Student: The target is bacterial NADH-quinone oxidoreductase subunit 2: MAVLTEEMRQEAERIIAQYPQRKAAIMPLLWLVQERFGYIPHEAVPEIADLADTTPVHVEAIIKFYEMFHDHPVGKCQLMLCTNISCLLWGADKTLQKLKEVLGVEVGETTPDGLFTLEEFECLAACDKAPVLLVNAVELLEKVTPDKVEQIIAELRQRYGNGAQALIGQGQ

The starting minibinder is: SSERYERFKRSLKIAKKLLKEAEKEGSDESWKKLVNFLKSLPMKFEKRITEILLKRYRPKELMYYLMVH

Co-folded model of the target and the binder:
């Protein structure tokens, strides 16, 4: 059963037409699908591969390499805490525990209201900037000690929870 | 640790500069210069910086050169 609608396929062809080679459109096609569904359904992978004149393995490799593409539903606000060894020495583990407590989720999970997804990442951190929290892949928060977590979450809840944005790729 | 973070910030600044130059100039060489710079970085820097550029700016040409260069 096809995942992409006829409207989506027409838009995909318009996107592909902007490139000298169809396979150059893999990422724009992934964004088209992710914007429509909130993630990339695994059933869409062969359809994207056909449109881009490439293989499903190639498309999956792109999805798995870039953290901005999601192969499962994620919240409107992706929170990634650096848990590199140097960040742990500066208390990132305590910040992680506070995030789990405030959000009510484990690493890899999304809050029940669909707003936040909590993840770990390796931020290349300096010890004097840790703990480091990356918000939606573009906003880097430094020195996020446990006592700041509640305020940060409250501010993000106001920013993303008022129904202002449901769009994927909102890095502007 | 502080040194690594400063290297990351310098690398990000250079990548953003190269992106703006490529967007202004529009030449094959300017886009390849950006992609080659990204590929010269340690893999974790390359991954993170590339995602920042793609997610924030969605540069059509960068996506092309990443896939075919």
């Amino acid at each position: 059963m096809a995942v992409l609608t006829e409207e989506m396929r027409q838009e995909a062809e318009r996107i592909i037409a902007q490139y000298p080679q169809r396979k150059a459109a893999i990422m724009p096609l992934l964004w088209l699908v992710q914007e429509r569904f909130g993630y990339i359904p695994h059933e869409a992978v062969p359809e994207i591969a056909d449109l881009a004149d490439t293989t499903p393995v190639h498309v999956e490799a792109i999805i798995k390499f870039y953290e901005m593409f999601h192969d499962h539903p994620v919240g409107k606000c992706q929170l990634m805490l650096c848990t590199n060894i140097s960040c742990l020495l500066w208390g990132a583990d305590k910040t992680l525990q506070k995030l789990k407590e405030v959000l009510g989720v484990e690493v890899g999970e999304t809050t029940p209201d669909g707003l936040f997804t909590l993840e770990e990442f390796e931020c290349l951190a300096a010890c004097d900037k840790a703990p480091v929290l990356l918000v939606n892949a573009v906003e880097l928060l430094e020195k996020v000690t446990p006592d700041k977590v509640e305020q940060i979450i409250a501010e993000l809840r106001q920013r993303y929870g008022n129904g202002a944005q449901a769009l994927i790729g909102q890095g502007q | 640790s502080s040194e690594r973070y400063e290297r990351f910030k310098r690398s990000l600044k250079i990548a953003k500069k190269l992106l703006k130059e490529a967007e202004k100039e529009g030449s094959d060489e300017s886009w390849k210069k950006l992609v080659n710079f990204l590929k010269s970085l340690p893999m974790k820097f390359e991954k993170r910086i590339t995602e920042i550029l793609l997610k924030r700016y969605r540069p059509k040409e960068l996506m092309y050169y990443l896939m075919v260069h």

Tutor: Every structure and every effect on binding here is a computed estimate, presumably sensible but never measured.

Student: What does M67E do to the starting design?

Tutor: Predicted affinity stays about level, so the start remains the running best. The binder's M67, in helix 4, nestles among target A24, I26, M27 and I62. Glutamate keeps only A24 from that group but hydrogen-bonds to target H58, which may offset the lost hydrophobic contact.

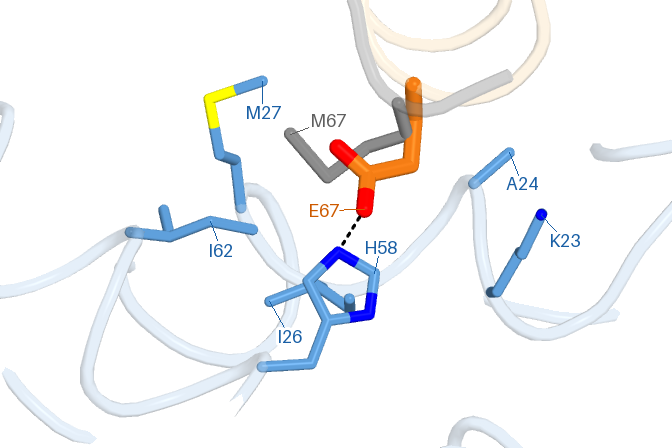
M67E near target A24, M27, H58 and I62, with the old side chain gray, the new one orange and target residues blue. Dashes in these pictures mark polar contacts in a single prediction; only those that persist from model to model count as bonds in the text.

Student: How about E51F+Y64A+V68L?

Tutor: Predicted affinity falls. In helix 3, binder F51 reaches target M68 but gives up the contact with Y66 and a hydrogen bond to the target's E67 backbone. In helix 4, A64 keeps target Y19 but loses P20 and A24, while L68 adds Q21 and A24 to its K23 contact. The losses may outweigh the gains, though no single mutation can be blamed.

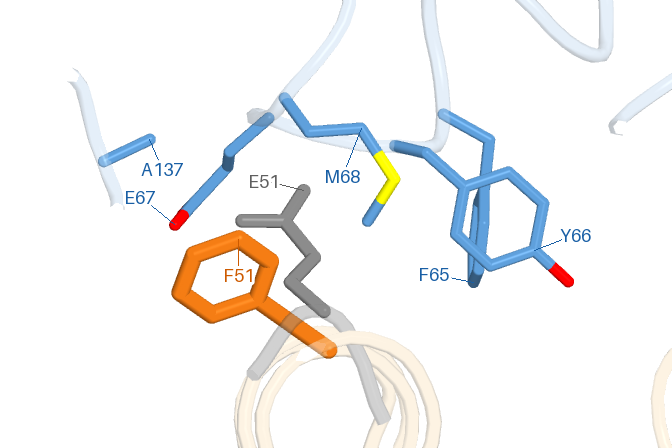
E51F beside target Y66, E67 and M68.

Student: And E51S on its own?

Tutor: Predicted affinity rises, making this the running best. The binder's glutamate hydrogen-bonds to the backbone of target E67, but brings its negative charge close to that residue's own. Serine keeps the bond without the charge. Relief from repulsion probably explains the gain, which comes despite less contact at position 51 and the loss of binder K47's salt bridge to E67.

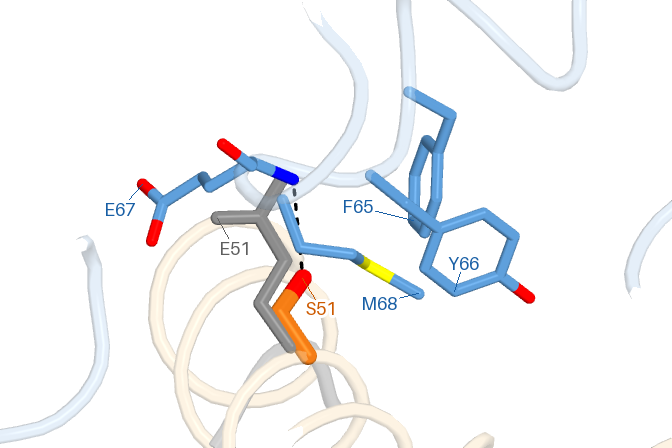
E51S beside target Y66 and E67.

Student: What happens with R48E?

Tutor: There is a large fall in predicted affinity. Binder R48, in helix 3, forms a salt bridge with target E67 and lies against F121 and L124. Glutamate retains only L124. Reversing the charge removes an attraction and puts an acid near an acidic part of the target, which likely accounts for the damage.

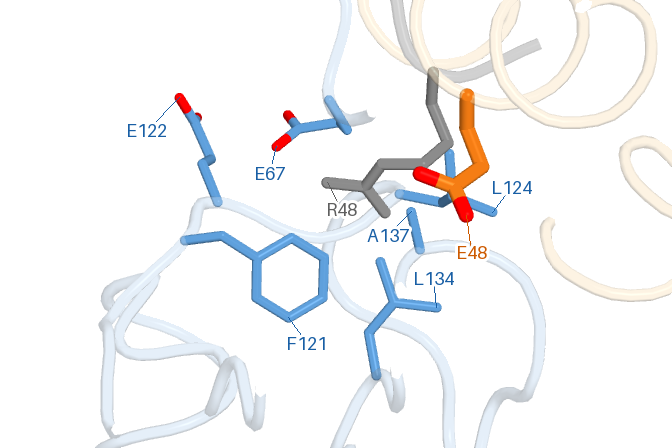
R48E among target E67, F121 and L124.

Student: What about M63L?

Tutor: It lowers predicted affinity. At this helix 4 position, both side chains touch target M27, P28 and W31, so the contacts don't explain the result. Perhaps flexible methionine fits that surface more closely than branched leucine.

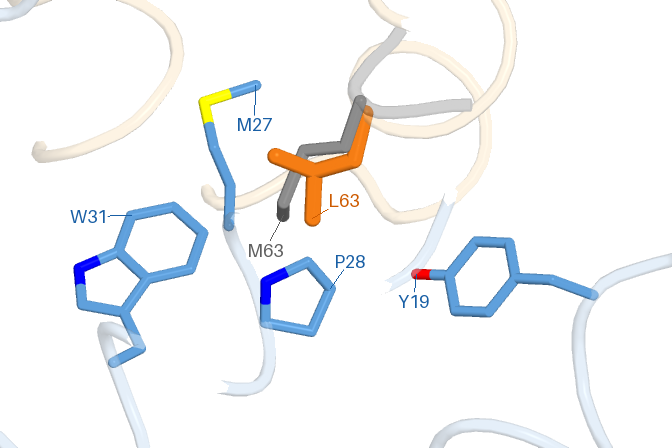
M63L against target M27, P28 and W31.

Student: How does M43K+S51N+Y64S fare?

Tutor: Predicted affinity falls sharply. Binder M43 only grazes target F65, and lysine finds no lasting partner. N51 keeps the bond to the target's E67 backbone and adds contact with Y66. S64, like the earlier alanine, holds target Y19 but loses P20 and A24. Both mutants lacking that tyrosine do worse, suggesting its ring matters, though neither isolates it.

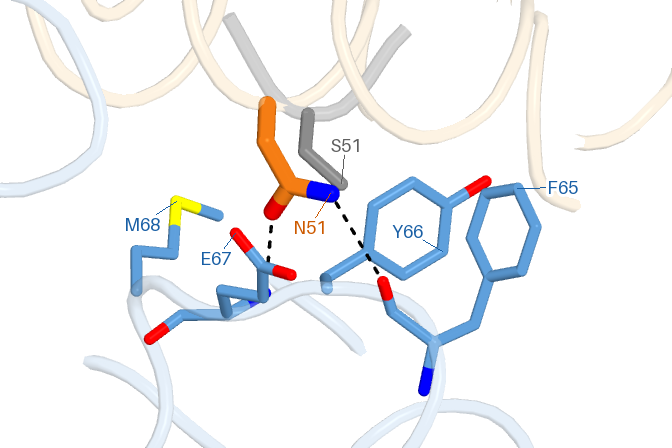
S51N beside target Y66 and E67.

Student: What comes of F8Y+K55I+K60M?

Tutor: This mutant raises predicted affinity and becomes the running best. Binder Y8, in helix 1, touches target L124 as phenylalanine does. I55, in helix 3, loses a hydrogen bond to the target's N136 backbone but stays against M68 and V138. M60, in helix 4, settles onto target Q18 and Y19, which lysine only brushes. Nonpolar side chains plausibly suit these surfaces better than lysines, but the credit belongs to the set.

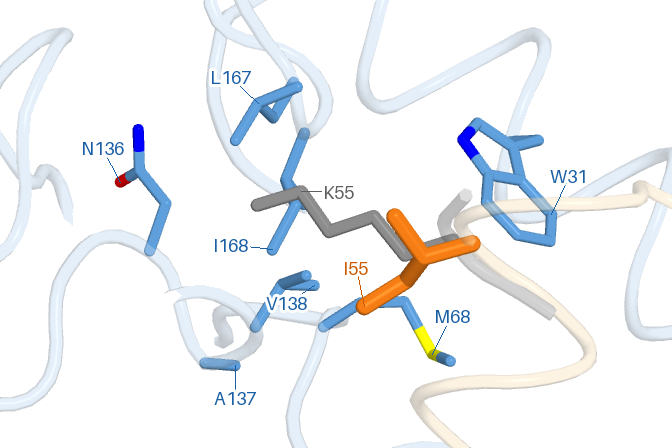
K55I near target M68, N136 and V138.

Student: And S2Q+E46T+M67R?

Tutor: Predicted affinity drops a long way. Binder position 2 has only faint contact with the target either way, and T46 loosens the contact with target F65. R67 still reaches target A24, M27 and I62 and hydrogen-bonds to Y66, but loses I26. Placing a charge in that hydrophobic patch may be costly, although the other mutations could contribute.

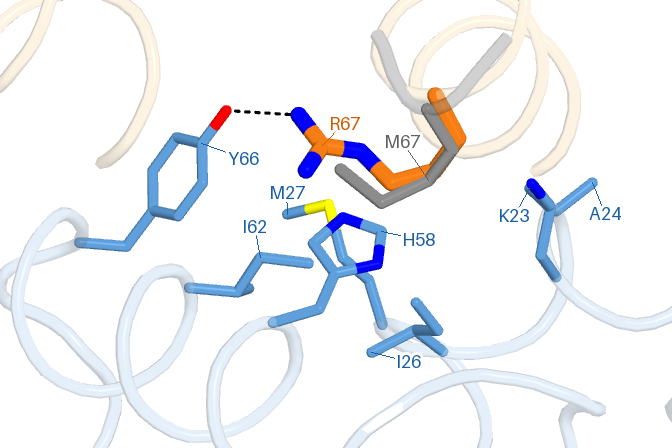
M67R among target A24, I26, M27, I62 and Y66.

Student: What does S51D+R58Q+L66R give?

Tutor: A steep fall in predicted affinity. Binder D51 keeps the backbone hydrogen bond but restores a negative charge beside target E67. In the loop before helix 4, Q58 loses arginine's salt bridge to target E35 and most of its contact with W31. Binder R66 leaves target M27, where leucine rests. Any of these could hurt.

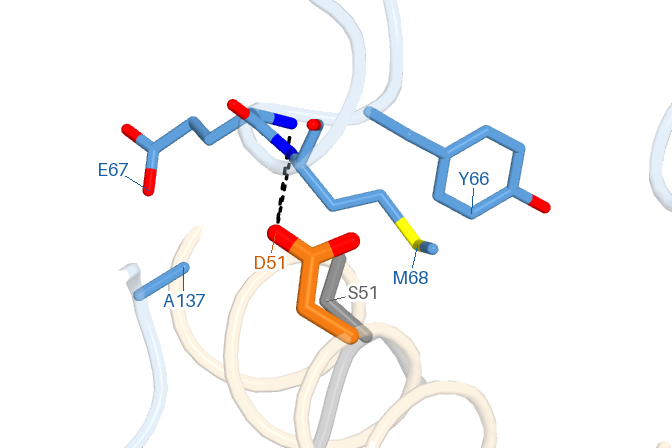
S51D near target Y66, E67 and M68.

Student: How about F45M+R58P+M67P?

Tutor: Predicted affinity falls heavily, and the binder has no reliable placement, so the new contacts are unknown. The replaced residues engage separate target sites: F45 meets L124, R58 meets W31 and E35, and M67 meets the patch around I26. Proline also lacks the backbone NH used in helical hydrogen bonding, so it may distort helix 4.

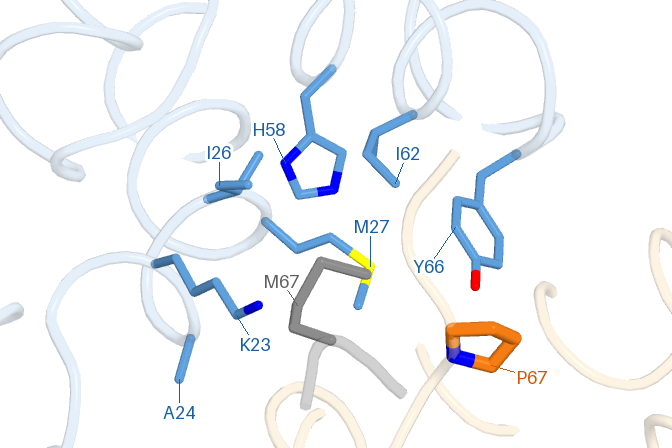
M67P laid onto the earlier design's pose, near target A24, I26, M27 and I62.

Student: What is the effect of S51E+L54Y+R56K?

Tutor: Predicted affinity goes down. Binder E51 adds a hydrogen bond to the target's M68 backbone, but again sets like charges together at E67. Further along helix 3, Y54 keeps target M68 while trading M27 and Y66 for W31, and K56 loses arginine's contact with target V138. The repulsion is a reasonable suspect, given what E51S does alone, but it isn't the only one.

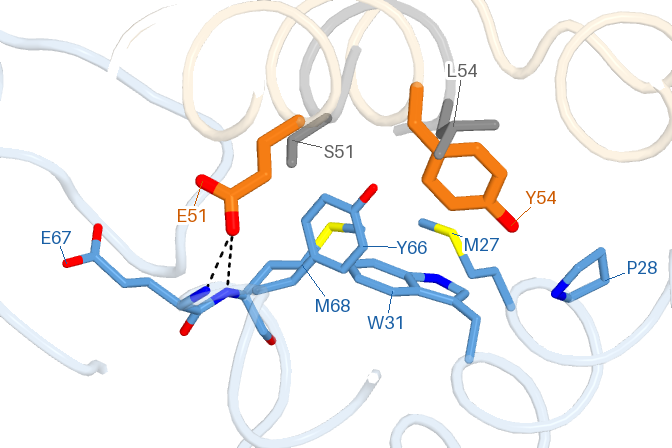
L54Y and S51E near target M27, W31, Y66, E67 and M68.

Student: And A15S+K16E+T50S?

Tutor: Predicted affinity rises, and this becomes the running best. Binder positions 15 and 16, in helix 1, make no persistent target contact before or after, and S50 touches target Y66 just as threonine does. Binder S2 regains a hydrogen bond to target D128, but the contacts at the mutated positions offer no explanation.

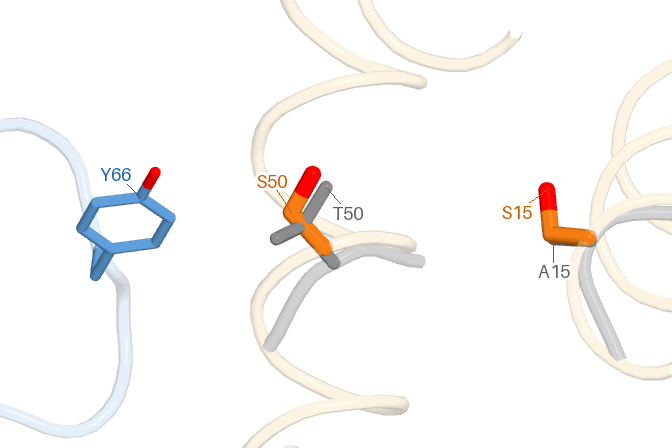
T50S and A15S, shown with target Y66.

Student: What does S1Y do?

Tutor: It brings a fall in predicted affinity. The backbone of the binder's N-terminal serine hydrogen-bonds to the backbone of target A125. Tyrosine instead bonds to target S86 and touches C127, and binder R56 loses target V138. The new contacts apparently fail to repay what is lost.

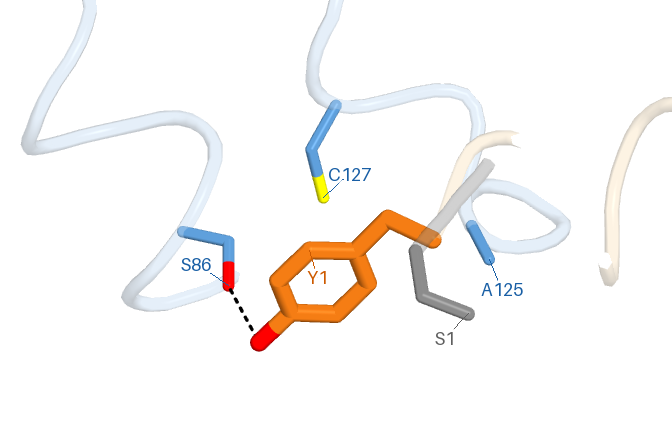
S1Y near target S86, A125 and C127.

Student: What about E25N+R48K+L54F?

Tutor: Predicted affinity declines. Binder position 25 has no stable target contact either way. K48 keeps the salt bridge to target E67 and the contact with L124, adding a hydrogen bond to the A137 backbone. F54 meets target M27, Y66 and M68, as leucine does. Elsewhere, binder K44, R56 and M60 lose contact with target L124, V138 and Q18, respectively, hinting at a shifted fit with no clear single cause.

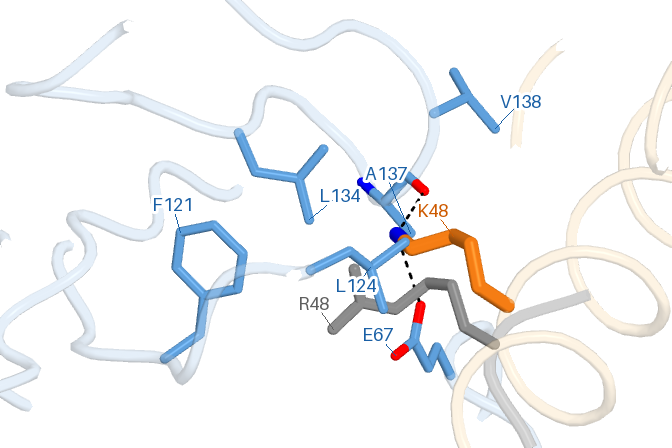
R48K near target E67, L124 and A137.

Student: How does K44R+E46F+R56H turn out?

Tutor: This mutant has lower predicted affinity. All of these positions lie in the binder's helix 3. R44 preserves the salt bridge to target E122 but loses L124, F46 touches target F65 as glutamate does, and H56 only skims target V138. Thinner contact at 44 and 56 may be responsible.

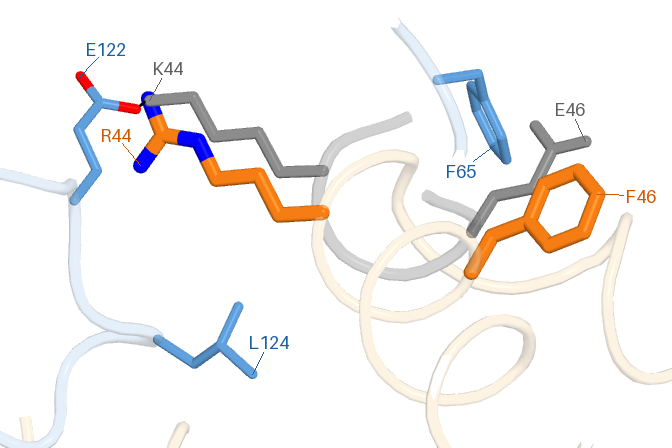
K44R and E46F near target F65, E122 and L124.

Student: And M67E on the present running best?

Tutor: Here predicted affinity falls. Binder E67 again hydrogen-bonds to target H58, and keeps A24 and I62 while losing I26 and M27. Why the trade is neutral in the starting design but costly now isn't evident from the contacts. A mutation tolerated in one background need not be tolerated in another.

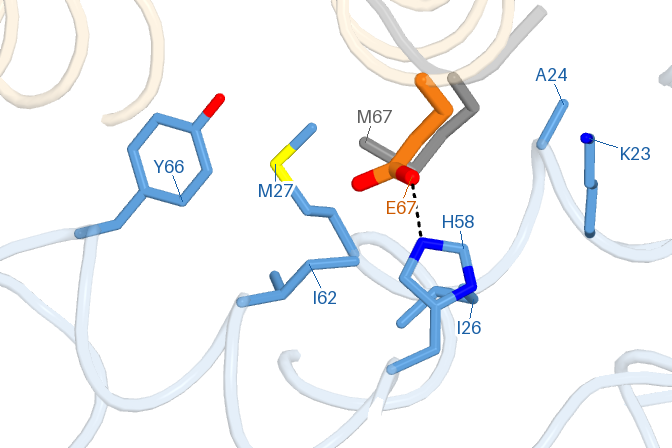
M67E near target A24, I26, M27, H58 and I62.

Student: Which design is best overall?

Tutor: The one carrying F8Y+A15S+K16E+T50S+E51S+K55I+K60M. Its predicted affinity is far above the start's, and its interface is modelled with confidence.

Its sequence is: SSERYERYKRSLKISEKLLKEAEKEGSDESWKKLVNFLKSLPMKFEKRISSILLIRYRPMELMYYLMVH

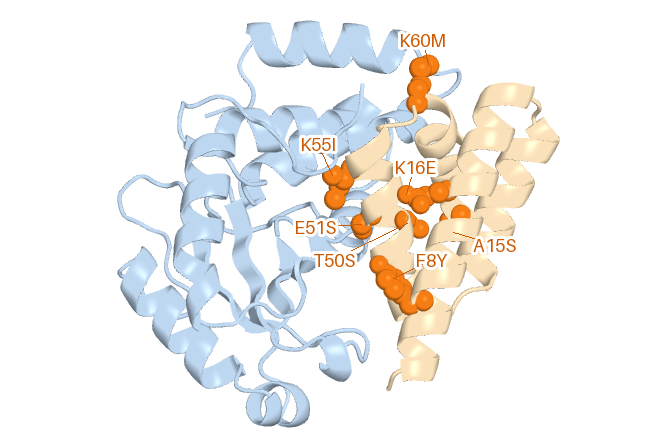
The final complex, with the target pale blue, the binder pale orange and side chains that differ from the start as orange spheres.

Student: So what does this target want from a binder?

Tutor: Around the target's acidic E67, the predictions favor arginine at binder position 48 and a small, uncharged hydrogen-bonding residue, serine, at 51. These have direct support from single mutations. The best design also pairs its K44 with target E122 and its R58 with target E35.

On the hydrophobic surface around target A24, M27, W31 and I62, the predictions favor methionine at binder 63 and 67. Evidence from combined mutations supports keeping binder L54, Y64 and L66 there, with isoleucine at 55 against target M68 and V138, and methionine at 60 against target Y19. At the other end, binder S1 bonds to target A125, while binder Y8 and F45 cover target L124.

The predictions argue against acids at binder 48 or 51, tyrosine at 1 and leucine at 63. Charge at 67 is neutral at best. Less certainly, they discourage small residues at 64, aromatics at 54, and prolines at 58 or 67.